Researcher: The target is a Smr domain-containing protein from a Lachnospiraceae bacterium, and the binder is a 63-residue minibinder.
Target sequence: MEERIKLVLSETDVERMDFTVEDVVTVNVHGLSRSAMVRLLKNVACICRQSFTMRIIHGFNHGTILKDTVRTEGIFSRTYKIVPDQTNPGVTMLVFA
Starting binder sequence: MDQFEERLRAAVKAGDEDEILLVMAKFVRARIEQQGRTAEDENAVPRQVEAFDRLLARVRREQ

The two are predicted to dock like this:
Amino acid sequence: MEERIKLVLSETDVERMDFTVEDVVTVNVHGLSRSAMVRLLKNVACICRQSFTMRIIHGFNHGTILKDTVRTEGIFSRTYKIVPDQTNPGVTMLVFA
Amino acid sequence: MDQFEERLRAAVKAGDEDEILLVMAKFVRARIEQQGRTAEDENAVPRQVEAFDRLLARVRREQ
Repeated sequence: MEERIKLVLSETDVERMDFTVEDVVTVNVHGLSRSAMVRLLKNVACICRQSFTMRIIHGFNHGTILKDTVRTEGIFSRTYKIVPDQTNPGVTMLVFA
Repeated sequence: MDQFEERLRAAVKAGDEDEILLVMAKFVRARIEQQGRTAEDENAVPRQVEAFDRLLARVRREQ
């Protein structure tokens, strides 16, 4: 997953990411517009074609637009589940099948 | 472009799923670099993945 993402995405986008946990891509989207975030996350999802978890750090300060967008069903074409973090309201897991 | 197709055919024949995915990433990168210089559609990655999927489907039919 990491190798393919680094081949396709810009260095700036990759700097938002962490690959230290096996089968998990962590993406920090804080500070992005809604459209920029959606574009980035769709790119990651279509590059990571195998089963994986996208762990999204979106925050909850200064409104909830990023959180609400990530937690909206059907924004990705792949089969996945939305799993809000139980203890951190600024984190959502997308579990791609 | 022909080198992607040749490499993809070999990977499909071998059943090498990891190689297929690597060819996909390289295909997508090459097309983004080509189009990113001339188009405002800055993040056309899903479109290029779809283009790759059409190529892959054709290669599988021809095998």

Modeller: Everything discussed here, structures and outcomes alike, is computed: each effect is read from a structure prediction model's view of the interface, and no experiment has confirmed any of it.

Researcher: Start with helix 3 of the binder. Is binding better after P46T/V49S, or not?

Modeller: Better, yes, and by a large predicted margin, so both substitutions carry forward into the parent for the next design. In the starting design, Pro46 and Val49 both pack against the target's Cys46. Thr46 and Ser49 keep that contact, and Ser49 adds hydrogen bonds to the target's Arg49 through both its backbone and its side chain. Nearby, the binder's Ala39 and Glu40 gain contacts with the target's Leu9, Asn43 and Ser10. The polar serine may suit the edge beside Arg49, but the pair was not separated, so neither change earns the credit alone.

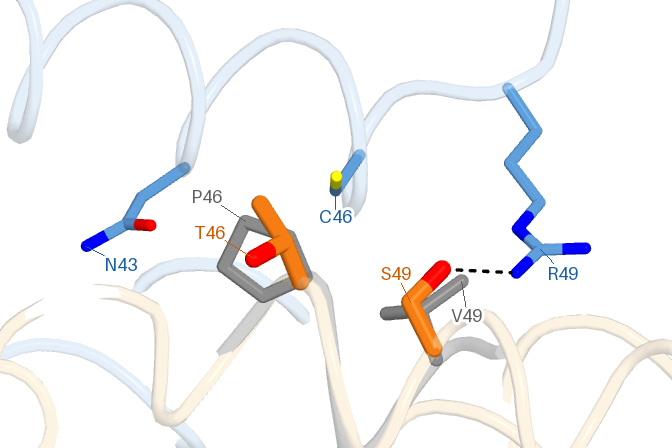
P46T/V49S in close-up, with the old side chains gray, the new ones orange and the target's Asn43, Cys46 and Arg49 blue. Here and below, any dashes link polar atoms that lie close in one sampled model; the text follows the consensus of the predictions, so the two can differ.

Researcher: Does M24K/E40K/D53E strengthen how the binder holds onto the target? That touches helix 2, the loop and helix 3.

Modeller: No, predicted binding gets much weaker, and the parent stays. In the parent, Met24 packs on the target's Ile47 and Arg49, Glu40 hydrogen-bonds to Ser10 and lies along Arg39, and Asp53 forms a salt bridge with Arg49. The model cannot place this variant reliably, so its new contacts are unknown. One likely problem is Lys24, which would bring a positive charge towards the target's Arg49. D53E keeps its negative charge, and its own effect can't be isolated.

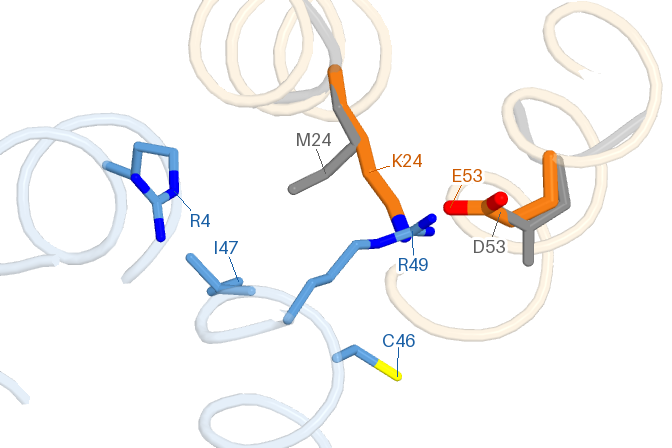
M24K and D53E laid onto the earlier design's pose, beside the target's Arg4, Cys46, Ile47 and Arg49.

Researcher: Is binding to the target preserved in the V45I/D53K variant, with both changes on helix 3?

Modeller: No, it's sharply reduced in the prediction, and the parent is kept. Val45 packs on the target's Val8 and Asn43, while Asp53 pairs with the positively charged Arg49. Lysine at 53 would replace that attraction with repulsion, which is a plausible reason for the loss. The variant's pose is too uncertain to show what Ile45 does, so the extra bulk there remains unjudged.

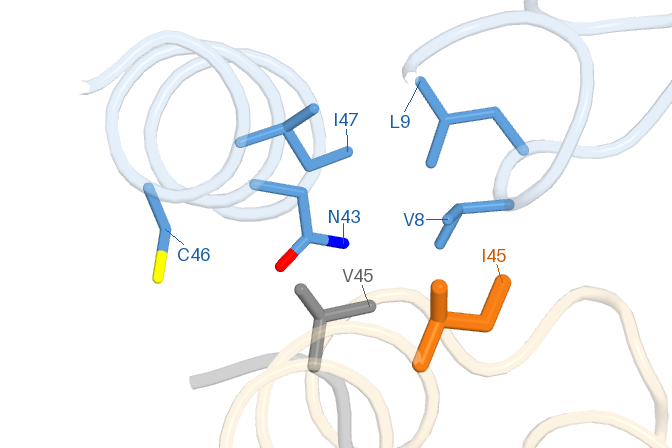
V45I in close-up, with the target's Val8, Leu9, Asn43, Cys46 and Ile47.

Researcher: Would the L21S/A25M variant outcompete the parent for the target? Both positions are on helix 2.

Modeller: No, plausibly it would lose, and by a wide predicted margin. The parent stands. Leu21 packs on the target's Arg4 and Arg49; Ser21 only grazes Arg4. Met25 reaches further than Ala25 did, touching Val8 and Ile47 as well as Arg4, yet that added reach does not rescue the design. Ser49 also loses its hydrogen bonds to Arg49. A short polar serine probably gives up too much of the hydrophobic surface that leucine supplies.

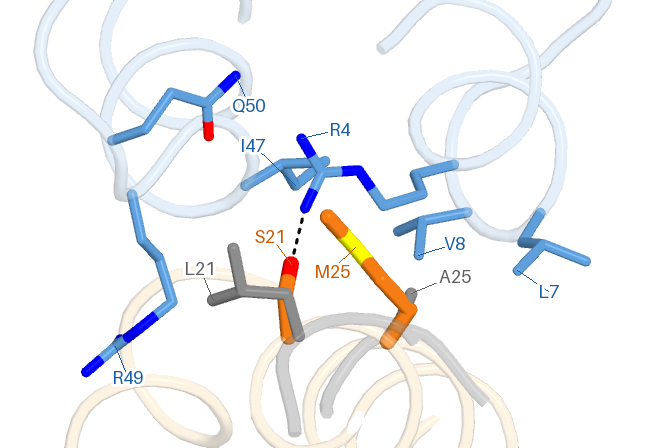
L21S and A25M in close-up, with the target's Arg4, Leu7, Val8, Ile47, Arg49 and Gln50.

Researcher: Take L21A/D41N next, one substitution on helix 2 and one in the loop. Is binding better, or not?

Modeller: Not. It's predicted to be much worse, so the parent remains. Ala21 still packs on the target's Arg4 but no longer reaches Arg49, consistent with its smaller size. Asp41 had only a marginal contact with Arg39, and Asn41 has none that lasts. The loop changes too: Ala39 and Glu40 lose their contacts with Leu9, Asn43 and Ser10, while the binder's Glu42 gains a salt bridge with Arg39. That new charge pair doesn't make up the difference.

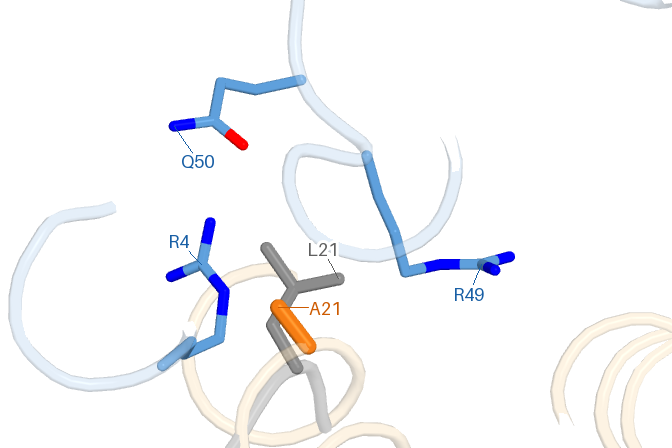
L21A in close-up, beside the target's Arg4, Arg49 and Gln50.

Researcher: Does K26R/A39R, on helix 2 and in the loop, strengthen the binder's hold?

Modeller: No, the hold is predicted to become far weaker, and neither change is kept. Lys26 packs on the target's Leu7, whereas Arg26 scarcely meets it. Ala39 packs on Leu9 and makes a backbone hydrogen bond to Asn43. Arg39 covers Leu9 and Val8, but that hydrogen bond is gone. The large arginine may push the loop out of its earlier position, though the effects of the two substitutions can't be divided.

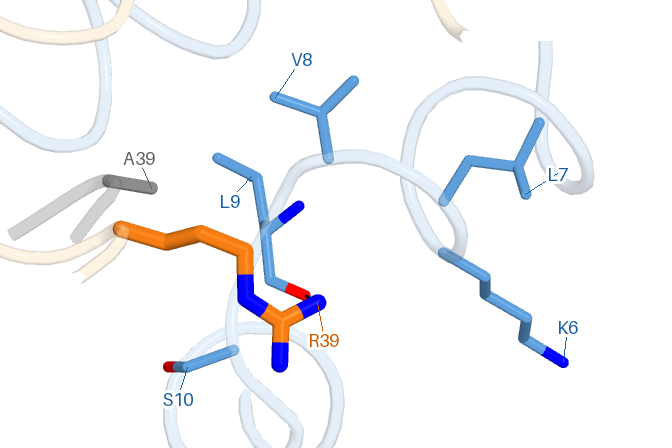
A39R in close-up, with the target's Lys6, Leu7, Val8, Leu9 and Ser10.

Researcher: Is binding preserved in the L22R/R29A variant? Both residues are on helix 2.

Modeller: No, it's reduced, a plain predicted loss rather than a large one. The parent stays. Leu22 sits at the margin, lightly touching the target's Glu3, Arg4 and Leu7; Arg22 keeps only a faint contact with Arg4, where like charges would tend to repel. Ala29 actually packs better than Arg29 did, against Leu7 and Val8. Against that gain, the loop loses Ala39's contacts with Leu9 and Asn43 and Glu40's hydrogen bond to Ser10.

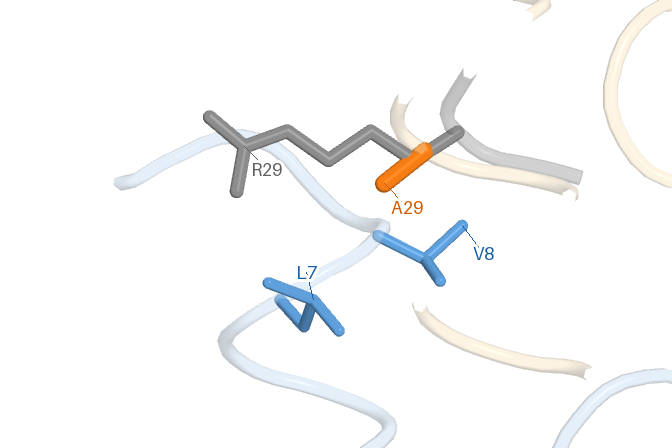
R29A in close-up, beside the target's Leu7 and Val8.

Researcher: Would L21E/S49M, on helices 2 and 3, outcompete the parent?

Modeller: No, plausibly it would lose heavily, so the parent is retained. Glu21 gains a salt bridge with the target's Arg4 but gives up leucine's packing on Arg49. Met49 packs on Cys46 and Arg49, replacing Ser49's hydrogen bonds with hydrophobic contact. Meanwhile Met24 loses its packing on both Ile47 and Arg49. The prediction suggests that one new charge pair is poor payment for lost hydrophobic packing.

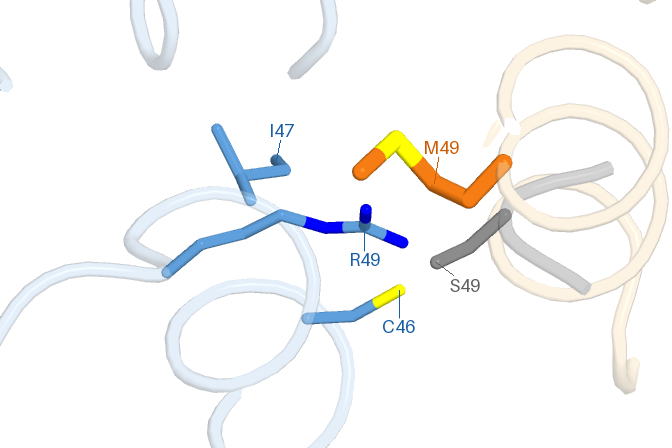
S49M in close-up, with the target's Cys46, Ile47 and Arg49.

Researcher: And M24W/E40Q, on helix 2 and in the loop: better, or not?

Modeller: Not. Predicted binding is much worse, and the parent stays. Met24 packs on the target's Ile47 and Arg49, and Glu40 bonds to Ser10 and lies against Arg39. Gln40 would remove a negative charge near that arginine, while Trp24 would put a much larger aromatic side chain where methionine fits. The bulk may be hard to accommodate, but without a trustworthy pose the contacts can't settle which change does the damage.

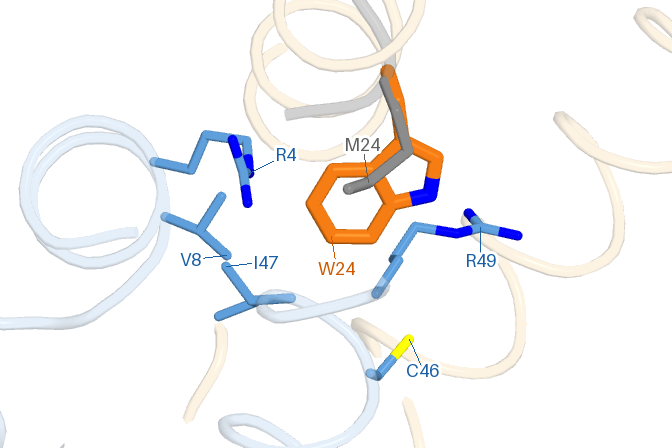
M24W in close-up, with the target's Arg4, Val8, Cys46, Ile47 and Arg49.

Researcher: Does the triple substitution L21A/A25G/D53S strengthen binding? It trims two positions on helix 2 and one on helix 3.

Modeller: No, binding is predicted to weaken greatly, leaving the parent in place. Leu21 and Ala25 both pack on the target's Arg4, Leu21 also covers Arg49, and Asp53 holds Arg49 through a salt bridge. All three replacements are smaller, and Ser53 carries no charge, so a combined loss of packing and attraction is a reasonable inference. The model gives no dependable placement for the variant, and the three contributions stay tangled.

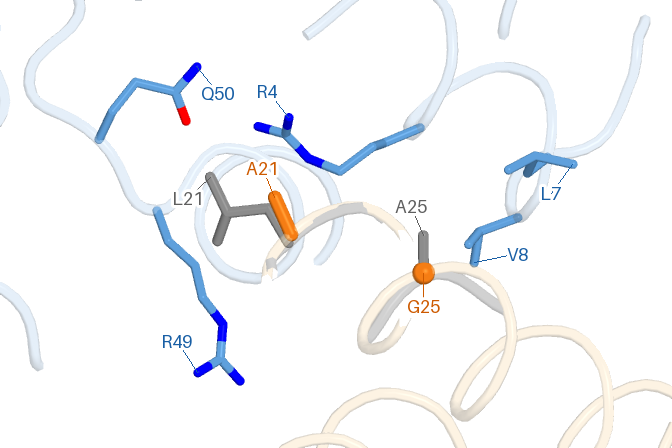
L21A and A25G laid onto the earlier design's pose, with the target's Arg4, Leu7, Val8, Arg49 and Gln50.

Researcher: Is binding preserved with M24I/K26Q/T46V, two changes on helix 2 and one on helix 3?

Modeller: No, it's greatly reduced in the prediction, and none of the three is adopted. The parent's Met24 packs on the target's Ile47 and Arg49, Lys26 on Leu7 and Thr46 on Cys46. Isoleucine and valine are both hydrophobic, so a simple polarity argument doesn't account for the drop. The variant's position is too uncertain to compare contacts, and the cause stays open.

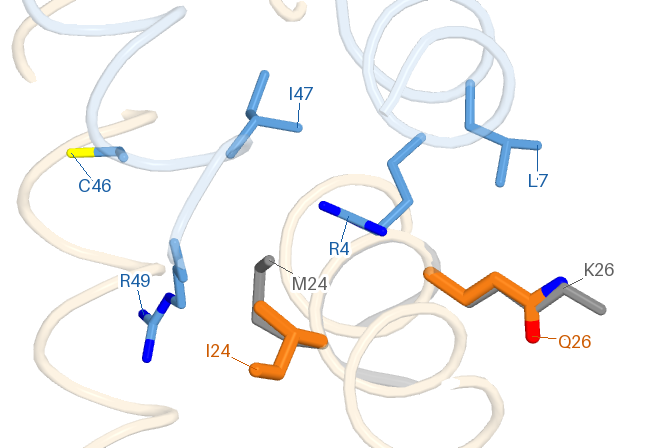
M24I and K26Q laid onto the earlier design's pose, beside the target's Arg4, Leu7, Cys46, Ile47 and Arg49.

Researcher: Would E40G/V45I, in the loop and on helix 3, outcompete the parent?

Modeller: No, plausibly it would lose, by a plain predicted margin. The parent continues. Glu40 hydrogen-bonds to the target's Ser10 and packs on Arg39, despite sitting near the like-charged Asp13. Gly40 has no side chain to do that work, which probably hurts. Ile45 keeps valine's contacts with Val8 and Asn43. Ala39 and Thr46 lose contacts as well, so the drop can't be pinned on position 40 alone.

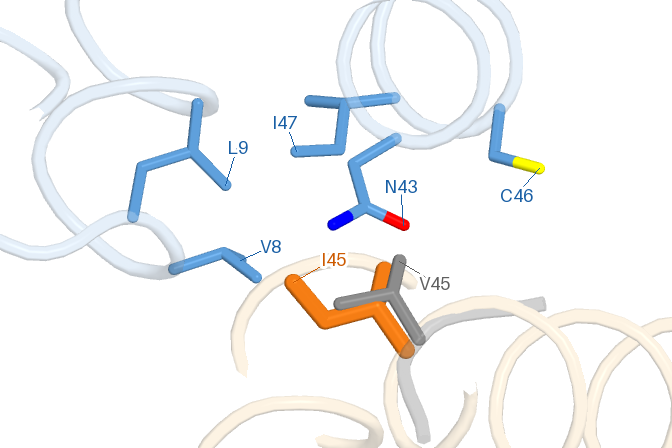
V45I in close-up, with the target's Val8, Leu9, Asn43, Cys46 and Ile47.

Researcher: Back to helix 2 with L21E/L22Y/A25I. Is binding better, or not?

Modeller: Not better; it's predicted to be far worse, and the parent holds. Glu21 again pairs with the target's Arg4 but loses leucine's contact with Arg49. Tyr22 has no lasting contact. Ile25 packs on Arg4, Leu7 and Val8, more than Ala25 manages, yet Met24 loses Ile47. The larger side chain at 25 may crowd its surroundings, so more contacts at one residue need not mean a better interface.

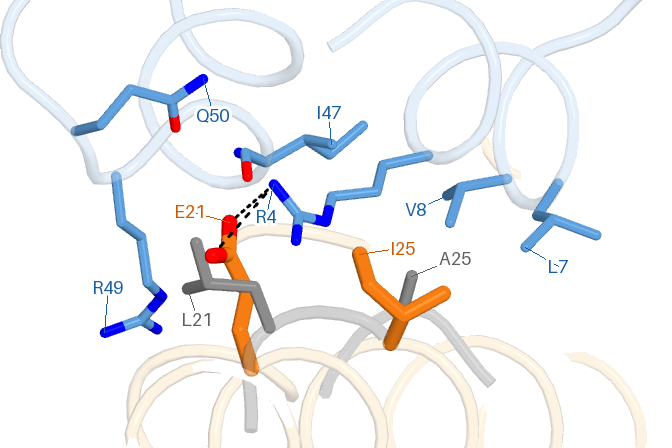
L21E and A25I in close-up, with the target's Arg4, Leu7, Val8, Ile47, Arg49 and Gln50.

Researcher: Does A25E/F52L strengthen the hold, with one change on helix 2 and the other on helix 3?

Modeller: No, the model expects a much weaker hold, and the parent is unchanged. Ala25 packs on the target's Arg4, and Phe52 lightly brushes Arg49. A glutamate near Arg4 might look attractive on charge alone, but that doesn't translate into a predicted gain. No reliable pose emerges, so the contacts don't explain the failure or separate the two substitutions.

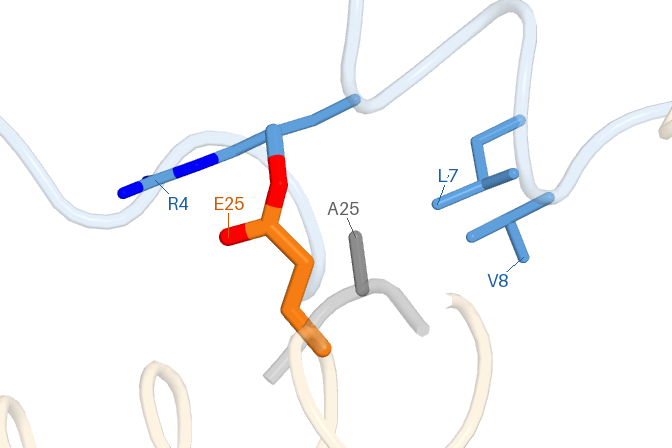
A25E in close-up, beside the target's Arg4, Leu7 and Val8.

Researcher: Is binding preserved in R37L/S49V, one change in the loop and one on helix 3?

Modeller: Yes, essentially preserved in the prediction, but with no gain, so the parent stays. Position 37 has no steady target contact before or after. Val49 still packs on the target's Cys46 but loses both of Ser49's hydrogen bonds to Arg49. The binder's Arg29 gains a hydrogen bond to the backbone of Leu7, which may offset some of that loss. Ser49's hydrogen bonds therefore look useful rather than indispensable.

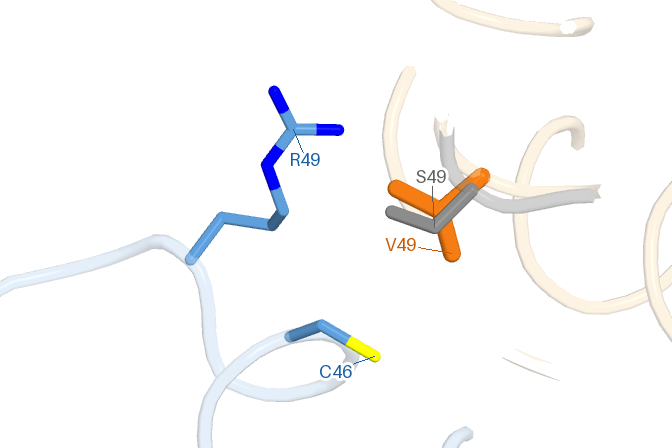
S49V in close-up, with the target's Cys46 and Arg49.

Researcher: Would M24L/A39P/T46P outcompete the parent? It spans helix 2, the loop and helix 3.

Modeller: Yes, plausibly it would: the prediction is better by a plain margin, and all three substitutions carry forward. Leu24 keeps the packing on the target's Arg49 but loses Ile47. Pro39 retains both the contact with Leu9 and the backbone hydrogen bond to Asn43, and Pro46 still packs on Cys46. Ala25 gains Leu7. These small differences don't fully explain the improvement, and no single substitution can claim it.

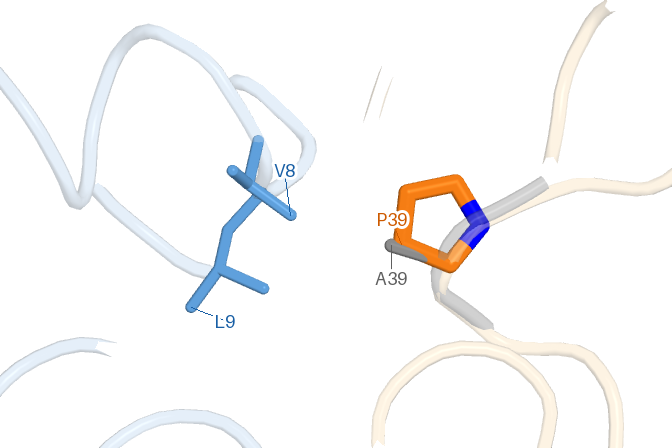
A39P in close-up, with the target's Val8 and Leu9.

Researcher: Which design finishes best, and what is its sequence?

Modeller: This last one, predicted to be far better than the starting design. It restores the original Pro46, so its net changes are M24L, A39P and V49S.
Final binder sequence: MDQFEERLRAAVKAGDEDEILLVLAKFVRARIEQQGRTPEDENAVPRQSEAFDRLLARVRREQ

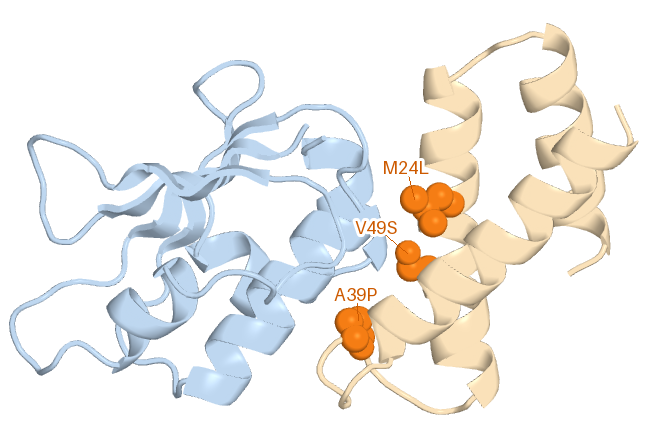
The whole final complex, with the target pale blue, the binder pale orange and the side chains that differ from the start shown as orange spheres.

Researcher: What does this target want from a binder?

Modeller: On helix 2, the predictions favor leucine at 21, spanning the target's Arg4 and Arg49; serine, alanine and glutamate all accompany losses. Position 24 favors a flexible hydrophobic side chain, methionine or leucine, while lysine, tryptophan and isoleucine appear in failed combinations. Keep alanine at 25 and lysine at 26, near Leu7: every replacement tried sits in a losing design, though always with partners.

In the loop, alanine or proline at 39 preserves the contacts with Leu9 and Asn43, and glutamate at 40 suits Ser10 and Arg39. On helix 3, keep valine at 45 and aspartate at 53, the latter to pair with Arg49. Position 46 accepts proline or threonine against Cys46, and 49 accepts serine or valine.

Avoid adding positive charge near Arg4 or Arg49, and don't trade hydrophobic packing for a lone salt bridge. Because every trial combined substitutions, these are preferences to test singly, not settled rules.